Engineer: What is the target, and where does the binder sit?

Analyst: It is an RRM domain-containing protein from Cryptosporidium. An antibody Fv covers a site made of strands, neighboring loops and the end of a helix. All structures and binding effects here come from evaluating computer models, not from measurement.

Engineer: The target sequence is MSNNSRILYVRQLPYDISSTDLYDIFGRHGTIRQIRRGVGEDTKGTAFVVYDEIEDAKSALKQLSGFQVSGRYLTVLFFNNKSHY

The starting Fv is VH: DVQLKQSGPGLVQPSQSLSITCTVSGFSLTDSIVHWVRQSPGKGLEWLGVIFLNGRIYYNAAFISRLTISKDNSKSQVFFKMNSLQANDTGIYYCGRDPGSGEIDYWGQGTSVTVSS VL: DIQMTQTTSSLSASLGDRVTISCRASQDIYKELNWYQQKPDGTVKLLIYYASRLQSGVPSRFSGSGSGTDYSLTISNLEQEDIATYFCQQHYSIPHTFGGGTKLEIK

Predicted complex (target, then binder):
């Protein structure tokens, strides 16, 4: 298992989700360093969530992947730098 | 190369159980989502359920009382079990990979299931 | 549940033709729509995701378009290998639902 990261990649977010909502949802799992929302047509409904600690990112992934928001489920994955350009 | 290979019986007696194992390769079940879908003459394609990388499961409400999905990450296997089969459950059952954005980008070969009346 | 309707269940066309297959959702699905190809032997492949994005390895003669409730799949320059049934699917909300399919035959 090599999927430990303090950066989470989140997909299938409601397009109208607010930054406040994102901090409320993800901040329950630890101190957030940064959230970057996708704003373009290719990245709408996604976000990167950066924690200070890997263990908080692991906790968030475990609790939140598949979490249902407004009749949709969201997907939470570890961000893998080797697969990103 | 991403592959999903399915096993399981093709002929099932009424009221018995169907079990299908979906063995995956070319990706890890800790990094992907797996859906189950069937195709029947009466209802076409039906989404049956999904299991997430973290083990969370959602079932189609029409099947929740008799369907169990589970997995073993270390064996790269997803398990499908449906109880109390009837003739209208005859069809082709598929597993499929979702890379995280809702599409099934790779499908298993399908398991043809006939429930004799 | 969101119903997906493909009003045309069967199409017949000639090699080289341009064919358009329609799909309608019972509510806005915000382009969260996929197109799948099922060959006669039962193998299924993803063609288009997010209404218009071409899946890797799929020929560029396939394209998708639409928004809101109305979506379409277009196959230009039809080839013999395109004999299949084509399904749309929404993934906006669970349960994910499929259209009834459009069977394409080549004269």
């Amino acid at each position: 298992m090599s999927n430990n990261s303090r950066i989470l990649y989140v997909r299938q977010l409601p397009y109208d989700i607010s930054s406040t909502d994102l901090y409320d949802i993800f901040g329950r799992h630890g101190t957030i360093r940064q959230i970057r929302r996708g704003v373009g047509e290719d990245t709408k409904g996604t976000a990167f969530v950066v924690y200070d600690e890997i263990e908080d990112a692991k906790s968030a992934l475990k609790q939140l992947s598949g979490f249902q928001v407004s009749g949709r489920y969201l997907t939470v994955l570890f961000f893998n730098n080797k697969s990103h350009y | 190369d991403v592959q999903l290979k399915q096993s399981g019986p093709g002929l099932v007696q009424p009221s018995q159980s169907l079990s299908i194992t979906c063995t995956v390769s070319g990706f890890s079940l800790t990094d992907s989502i797996v859906h189950w879908v069937r195709q029947s003459p009466g209802k076409g394609l039906e989404w049956l359920g999904v299991i997430f990388l973290n083990g969370r499961i959602y079932y189609n409400a029409a099947f929740i009382s008799r369907l169990t999905i589970s997995k073993d990450n270390s064996k790269s296997q997803v398990f499908f079990k449906m109880n109390s089969l009837q003739a209208n459950d005859t069809g082709i059952y598929y597993c499929g990979r979702d890379p995280g954005s809702g599409e099934i980008d790779y499908w298993g070969q399908g398991t043809s299931v006939t429930v004799s009346s | 549940d969101i119903q997906m309707t493909q009003t045309t269940s069967s199409l017949s066309a000639s090699l080289g033709d341009r064919v358009t297959i329609s799909c309608r959702a019972s509510q806005d699905i915000y382009k969260e729509l996929n197109w799948y190809q099922q060959k006669p032997d039962g193998t299924v492949k993803l063609l288009i995701y997010y209404a218009s994005r071409l899946q890797s390895g799929v020929p560029s003669r396939f394209s998708g378009s639409g928004s809101g409730t109305d979506y379409s799949l277009t196959i230009s320059n039809l080839e013999q290998e395109d004999i299949a049934t084509y399904f749309c699917q929404q993934h906006y909300s669970i349960p994910h639902t499929f259209g009834g399919g459009t069977k394409l035959e080549i004269k």

Numbering runs sequentially along each chain. Binder residues are marked heavy or light, and the rest are the target's.

The first candidate is heavy I33H/R56L. Heavy Ile33 rests on Thr75, while heavy Arg56 lies against Gly66 and hydrogen-bonds to the Gln63 and Ser65 backbone. What happens?

Analyst: Predicted binding is sharply reduced, with no reliable pose. Leucine's side chain cannot replace those hydrogen bonds, though either swap could be responsible.

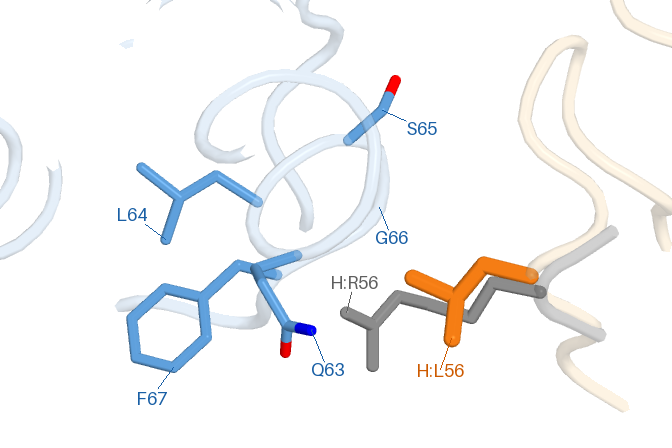
Heavy R56L is overlaid on the parent pose near Gln63, Ser65 and Gly66, with old side chains gray, new ones orange and target residues blue. The close-ups each come from a single predicted structure, whose polar contacts are dashed; the description keeps to bonds found in a majority of the models.

Engineer: What about heavy D31K/L53Y? Heavy Asp31 grazes Asn3 and Leu77, and heavy Leu53 nestles against Leu61 and Leu77.

Analyst: The pair is predicted to weaken binding greatly, leaving the placement uncertain. Tyrosine may crowd that hydrophobic patch, but the charge reversal could also matter.

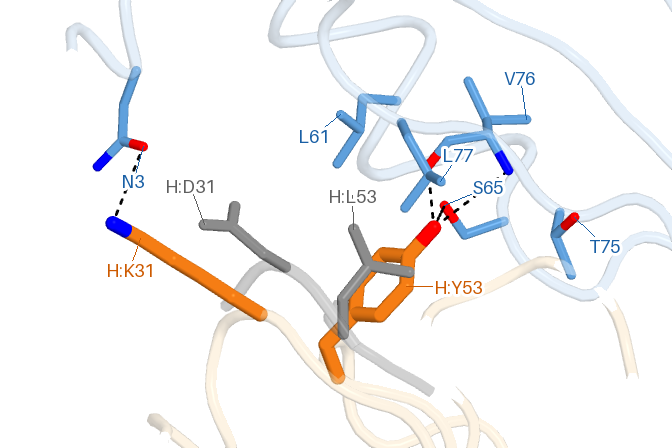
Heavy D31K/L53Y is shown with Asn3, Leu61 and Leu77.

Engineer: Light Tyr92 lies against Arg72 and hydrogen-bonds to it through its own backbone. How does light Y92A fare?

Analyst: Predicted binding is reduced, and no dependable pose emerges. Lost packing may contribute, although the effect could be on the loop's shape.

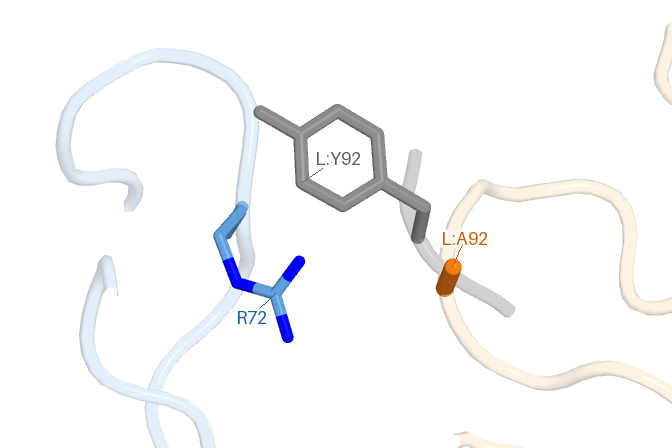
Light Y92A is shown beside Arg72.

Engineer: In heavy D31S/G102H, the aspartate changes again, along with a glycine that brushes Gln12. What follows?

Analyst: This is predicted to destabilize the complex severely, with no settled pose. The loop may need glycine's compactness, but both failed pairs that remove heavy Asp31 leave that residue in question too.

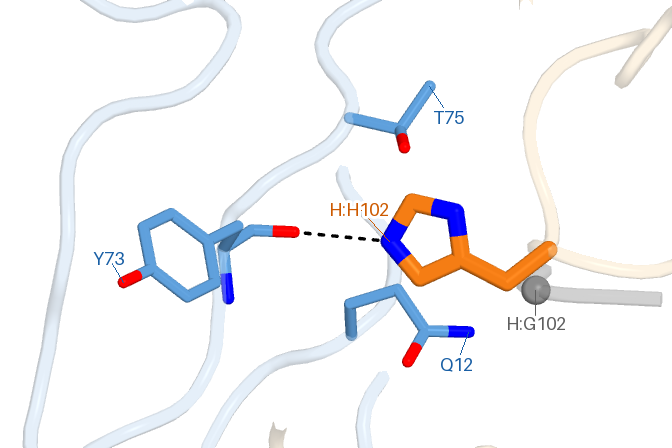
Heavy G102H is shown with Gln12, Tyr73 and Thr75.

Engineer: And heavy P99A/S101K? The proline skims Leu77, and the serine sits against Arg11.

Analyst: Predicted binding is heavily reduced, and the pose is unresolved. Lysine might be repelled by Arg11, or losing proline might loosen the loop.

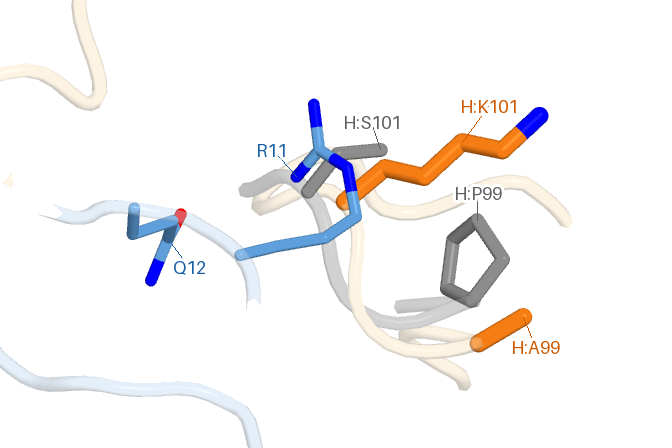
Heavy P99A/S101K is shown near Arg11 and Gln12.

Engineer: Heavy L53G/D98N changes the leucine on Leu61 and Leu77, plus an aspartate just reaching Tyr73. What does that do?

Analyst: It is predicted to weaken binding drastically, again without a trustworthy pose. Glycine probably leaves the hydrophobic patch uncovered, though the swaps are not separated.

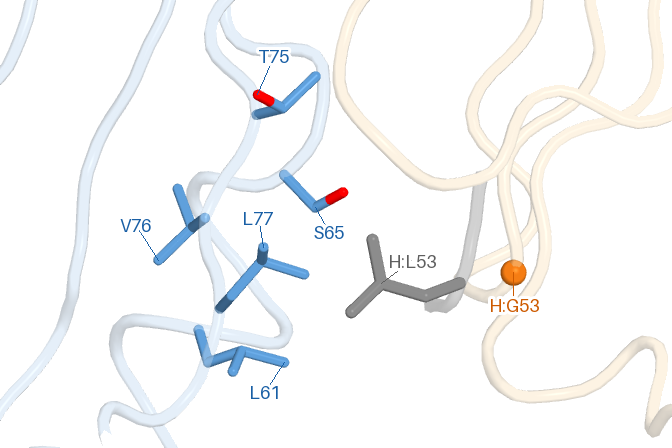
Heavy L53G is shown with Leu61, Ser65 and Leu77.

Engineer: Suppose heavy P99A joins light R53K, changing both that proline by Leu77 and an arginine salt-bridged to Asp42?

Analyst: Predicted binding is essentially unchanged, so the parent sequence stays. Neither new residue contacts the target consistently. Light Glu32 gains a hydrogen bond to Tyr15, while light His91 loses its bond to Gln12. The proline looks dispensable, which shifts suspicion for the earlier loss toward heavy S101K.

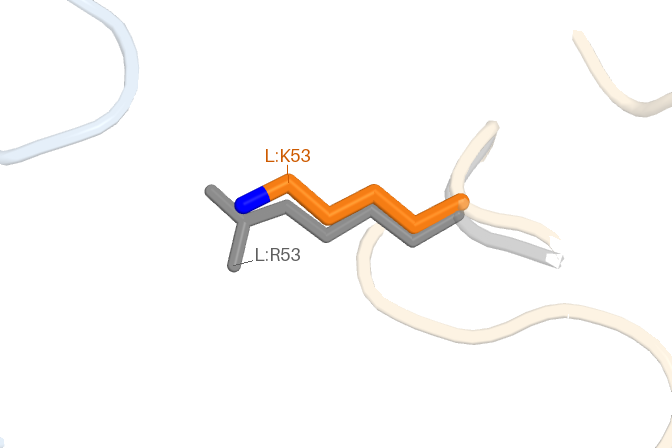
Light R53K is shown with the earlier binder overlaid on the new pose and no target residue close enough to draw.

Engineer: Heavy Asn54 touches Ser65 and hydrogen-bonds to the Lys62 and Ser65 backbone. What comes of heavy N54Y?

Analyst: The swap is predicted to destabilize the complex, and no clear pose remains. A small amide likely suits the exposed backbone at the helix end better than a bulky ring.

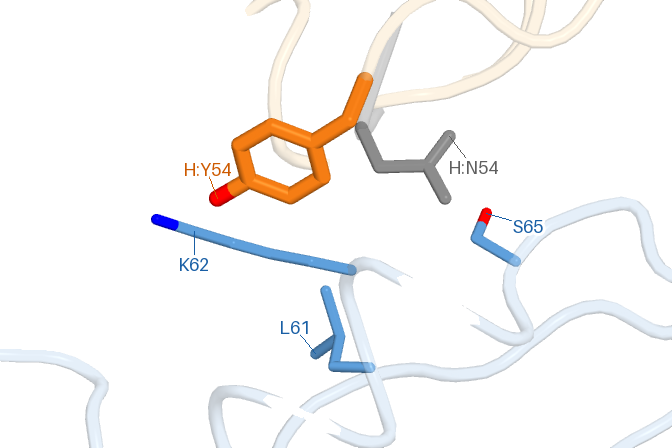
Heavy N54Y is shown with Leu61, Lys62 and Ser65.

Engineer: Heavy Tyr58 hydrogen-bonds to the Gly66 backbone and leans on Gly66, Gln68 and Tyr73. What about heavy Y58H?

Analyst: Predicted binding is improved, making this the parent sequence. Histidine keeps the hydrogen bond and the Tyr73 packing, and light Glu32 picks up a bond to Tyr15. The smaller ring may fit more comfortably while doing the same polar job.

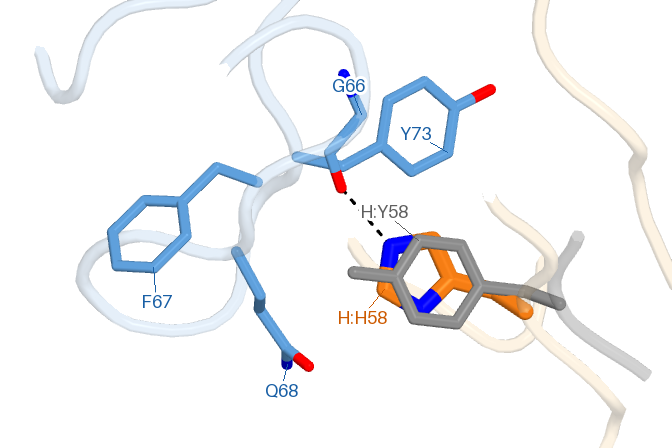
Heavy Y58H is shown with Gly66, Gln68 and Tyr73.

Engineer: Next comes heavy S101Q/light S93T. The heavy serine meets Arg11, and the light one grazes Gly71. What is the effect?

Analyst: Predicted binding is about the same, and neither swap is kept. Glutamine still lies against Arg11, and threonine settles onto Gly71. Both positions seem to tolerate a larger neutral residue.

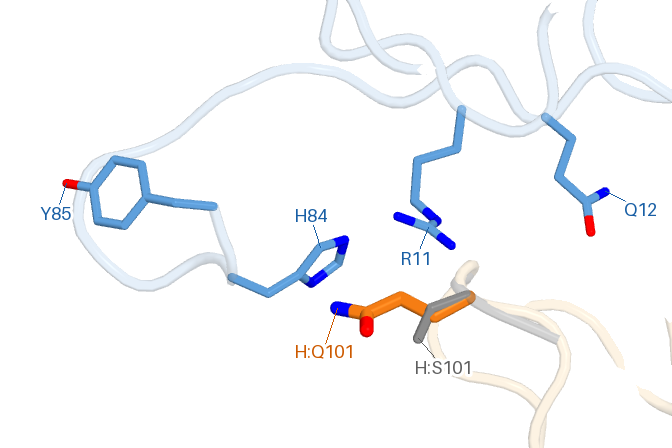
Heavy S101Q is shown near Arg11, Gln12 and His84.

Engineer: What of heavy H58Y/light R53K? The histidine engages Gly66 and Tyr73, while the arginine now only brushes Asp42.

Analyst: Together they are predicted to weaken binding. Tyrosine bonds to Gly66 and packs on it and Tyr73, while lysine finds no lasting partner. Undoing the earlier histidine gain is the likelier cause.

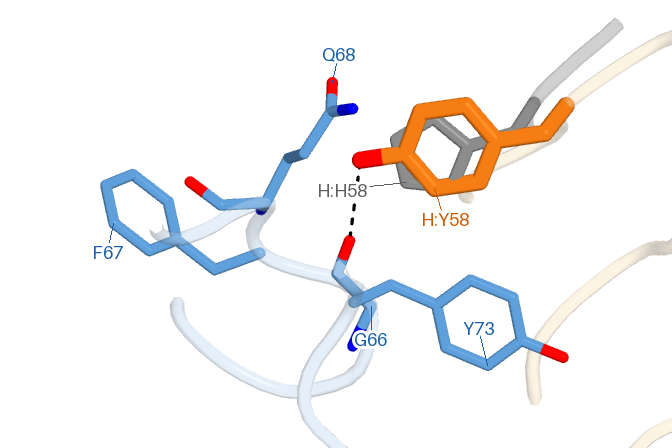
Heavy H58Y is shown with Gly66, Gln68 and Tyr73.

Engineer: Heavy S101G/light Y50R replaces the serine on Arg11 and a tyrosine currently hydrogen-bonded to the Glu41 backbone. How does it compare?

Analyst: It is predicted to strengthen binding, and both swaps enter the parent sequence. Light Arg50 bonds to the Asp42 backbone, heavy Gly101 hardly reaches Arg11, and heavy Phe52 gains packing on Thr75. The acidic loop may suit arginine enough to offset its closeness to the positive Arg11, but neither swap can be credited alone.

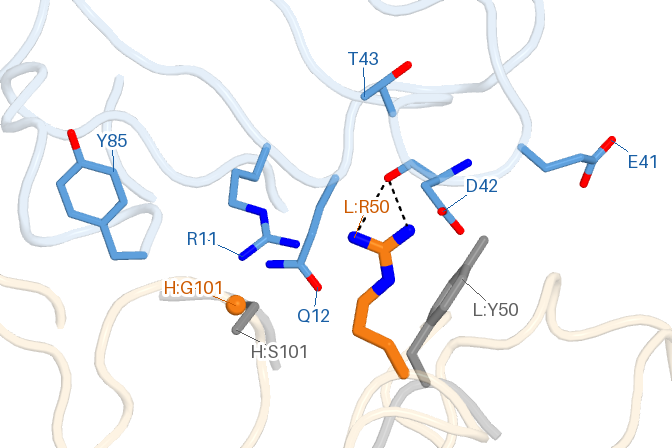
Heavy S101G/light Y50R is shown with Arg11, Glu41 and Asp42.

Engineer: And heavy D98T/G100W? The aspartate has no persistent target contact, and the glycine skims Arg11, Thr75 and Leu77.

Analyst: Predicted binding is greatly reduced, with no convincing pose. Tryptophan may be too large here, or the aspartate may support the loop from within.

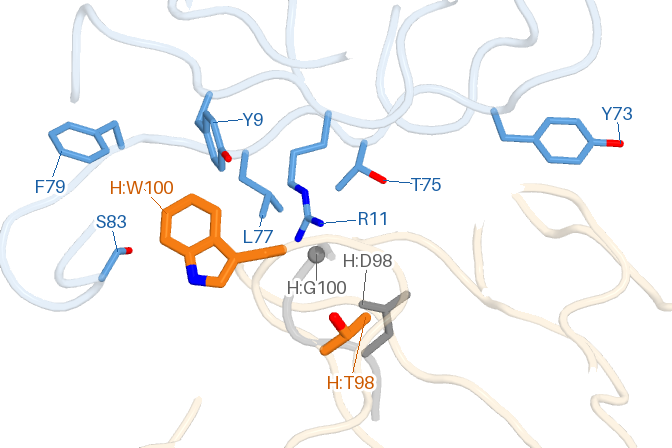
Heavy D98T/G100W is shown with Arg11, Tyr73, Thr75 and Leu77.

Engineer: Consider light R53K/Y92P. The arginine is pairing with Asp42 again, and the tyrosine packs on Tyr15 and Arg72, with its backbone bond to Arg72. What happens?

Analyst: Predicted binding holds level, and the parent sequence stands. Lysine keeps the salt bridge, proline only brushes Gly71 and Arg72, and the heavy Gly100 backbone bonds to Thr75. So the aromatic ring is not essential here. Proline may hold the loop in a way alanine cannot.

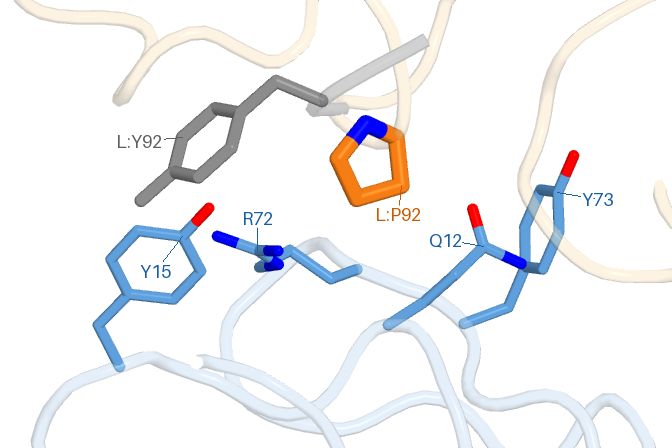
Light Y92P is shown with Tyr15, Arg72 and Tyr73.

Engineer: Heavy D98N/light Y92R alters that same tyrosine on Tyr15 and Arg72, and the aspartate without a target partner. What is the result?

Analyst: This candidate is predicted to destabilize the complex. Asparagine also lacks a partner. Light Arg92 keeps the backbone bond but brings positive charge beside Arg72, and light His96 leaves Tyr73 amid other shifts. Repulsion is plausible, although every candidate replacing heavy Asp98 has also lost ground.

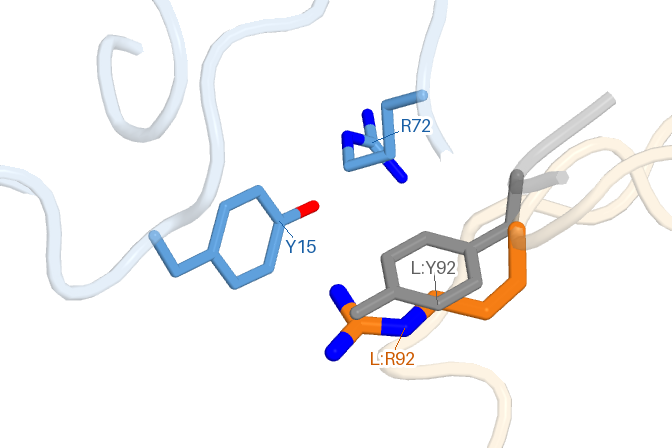
Light Y92R is shown with Tyr15 and Arg72.

Engineer: What about heavy G100L/light I94A? The glycine lightly touches Arg11, Thr75 and Leu77, and the isoleucine rests on Tyr73.

Analyst: The pair is predicted to stabilize the complex and is carried forward. Heavy Leu100 packs on Arg11 and bonds to it through its own backbone. Light Ala94 stays on Tyr73 and adds a backbone-to-backbone bond with Gly71, while light Glu32 gains a bond to Gln12. Leucine may cover arginine's hydrocarbon stem while alanine lets its loop approach, but their shares are unknown.

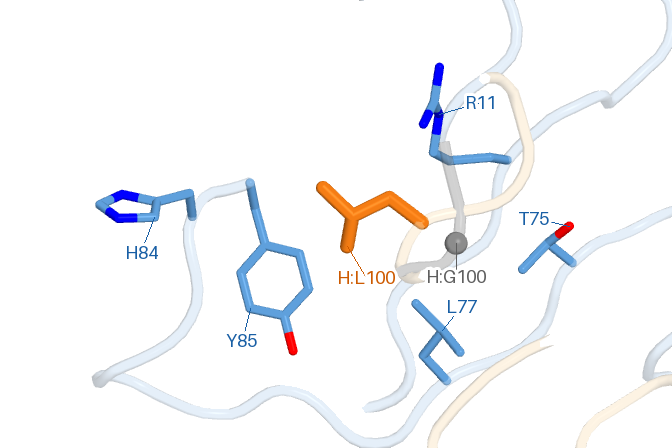
Heavy G100L is shown with Arg11, Thr75 and Leu77.

Engineer: Which design is best overall?

Analyst: That last candidate, carrying heavy Y58H/G100L/S101G and light Y50R/I94A. Its predicted binding is greatly improved over the start, with moderate confidence in the modelled interface.

Its sequence is VH: DVQLKQSGPGLVQPSQSLSITCTVSGFSLTDSIVHWVRQSPGKGLEWLGVIFLNGRIHYNAAFISRLTISKDNSKSQVFFKMNSLQANDTGIYYCGRDPLGGEIDYWGQGTSVTVSS VL: DIQMTQTTSSLSASLGDRVTISCRASQDIYKELNWYQQKPDGTVKLLIYRASRLQSGVPSRFSGSGSGTDYSLTISNLEQEDIATYFCQQHYSAPHTFGGGTKLEIK

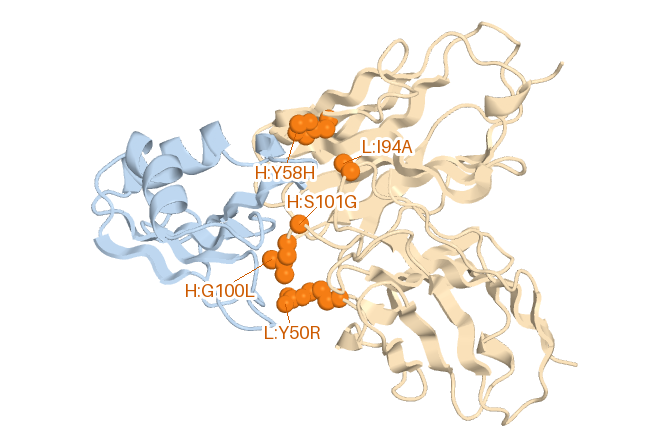
The whole final complex is shown with the target pale blue, the binder pale orange and side chains that differ from the start as orange spheres.

Engineer: So what does this target want from a binder?

Analyst: The predictions favor hydrogen-bond donors facing the backbone from Lys62 to Gly66, supplied by heavy Asn54, Arg56 and His58. Nonpolar side chains cover the neighboring surface: heavy Leu53 on Leu61 and Leu77, heavy Ile33 on Thr75, and heavy Phe52 and Trp47 on Tyr73.

Light Glu32 provides an acid for Arg72 and bonds to Gln12 and Tyr15, while arginine or lysine at light 53 can pair with Asp42. Tyrosine suits light 92, with proline apparently tolerated. Heavy Leu100 with light Ala94, and heavy Gly101 with light Arg50, are favored as pairs.

The predictions argue against tyrosine at heavy 54 and alanine at light 92. Less certainly, since these swaps come in pairs, they discourage positive charge at heavy 101 or light 92, large rings at heavy 100 or 102, and replacing heavy Asp31, Ile33, Leu53, Arg56 or Asp98.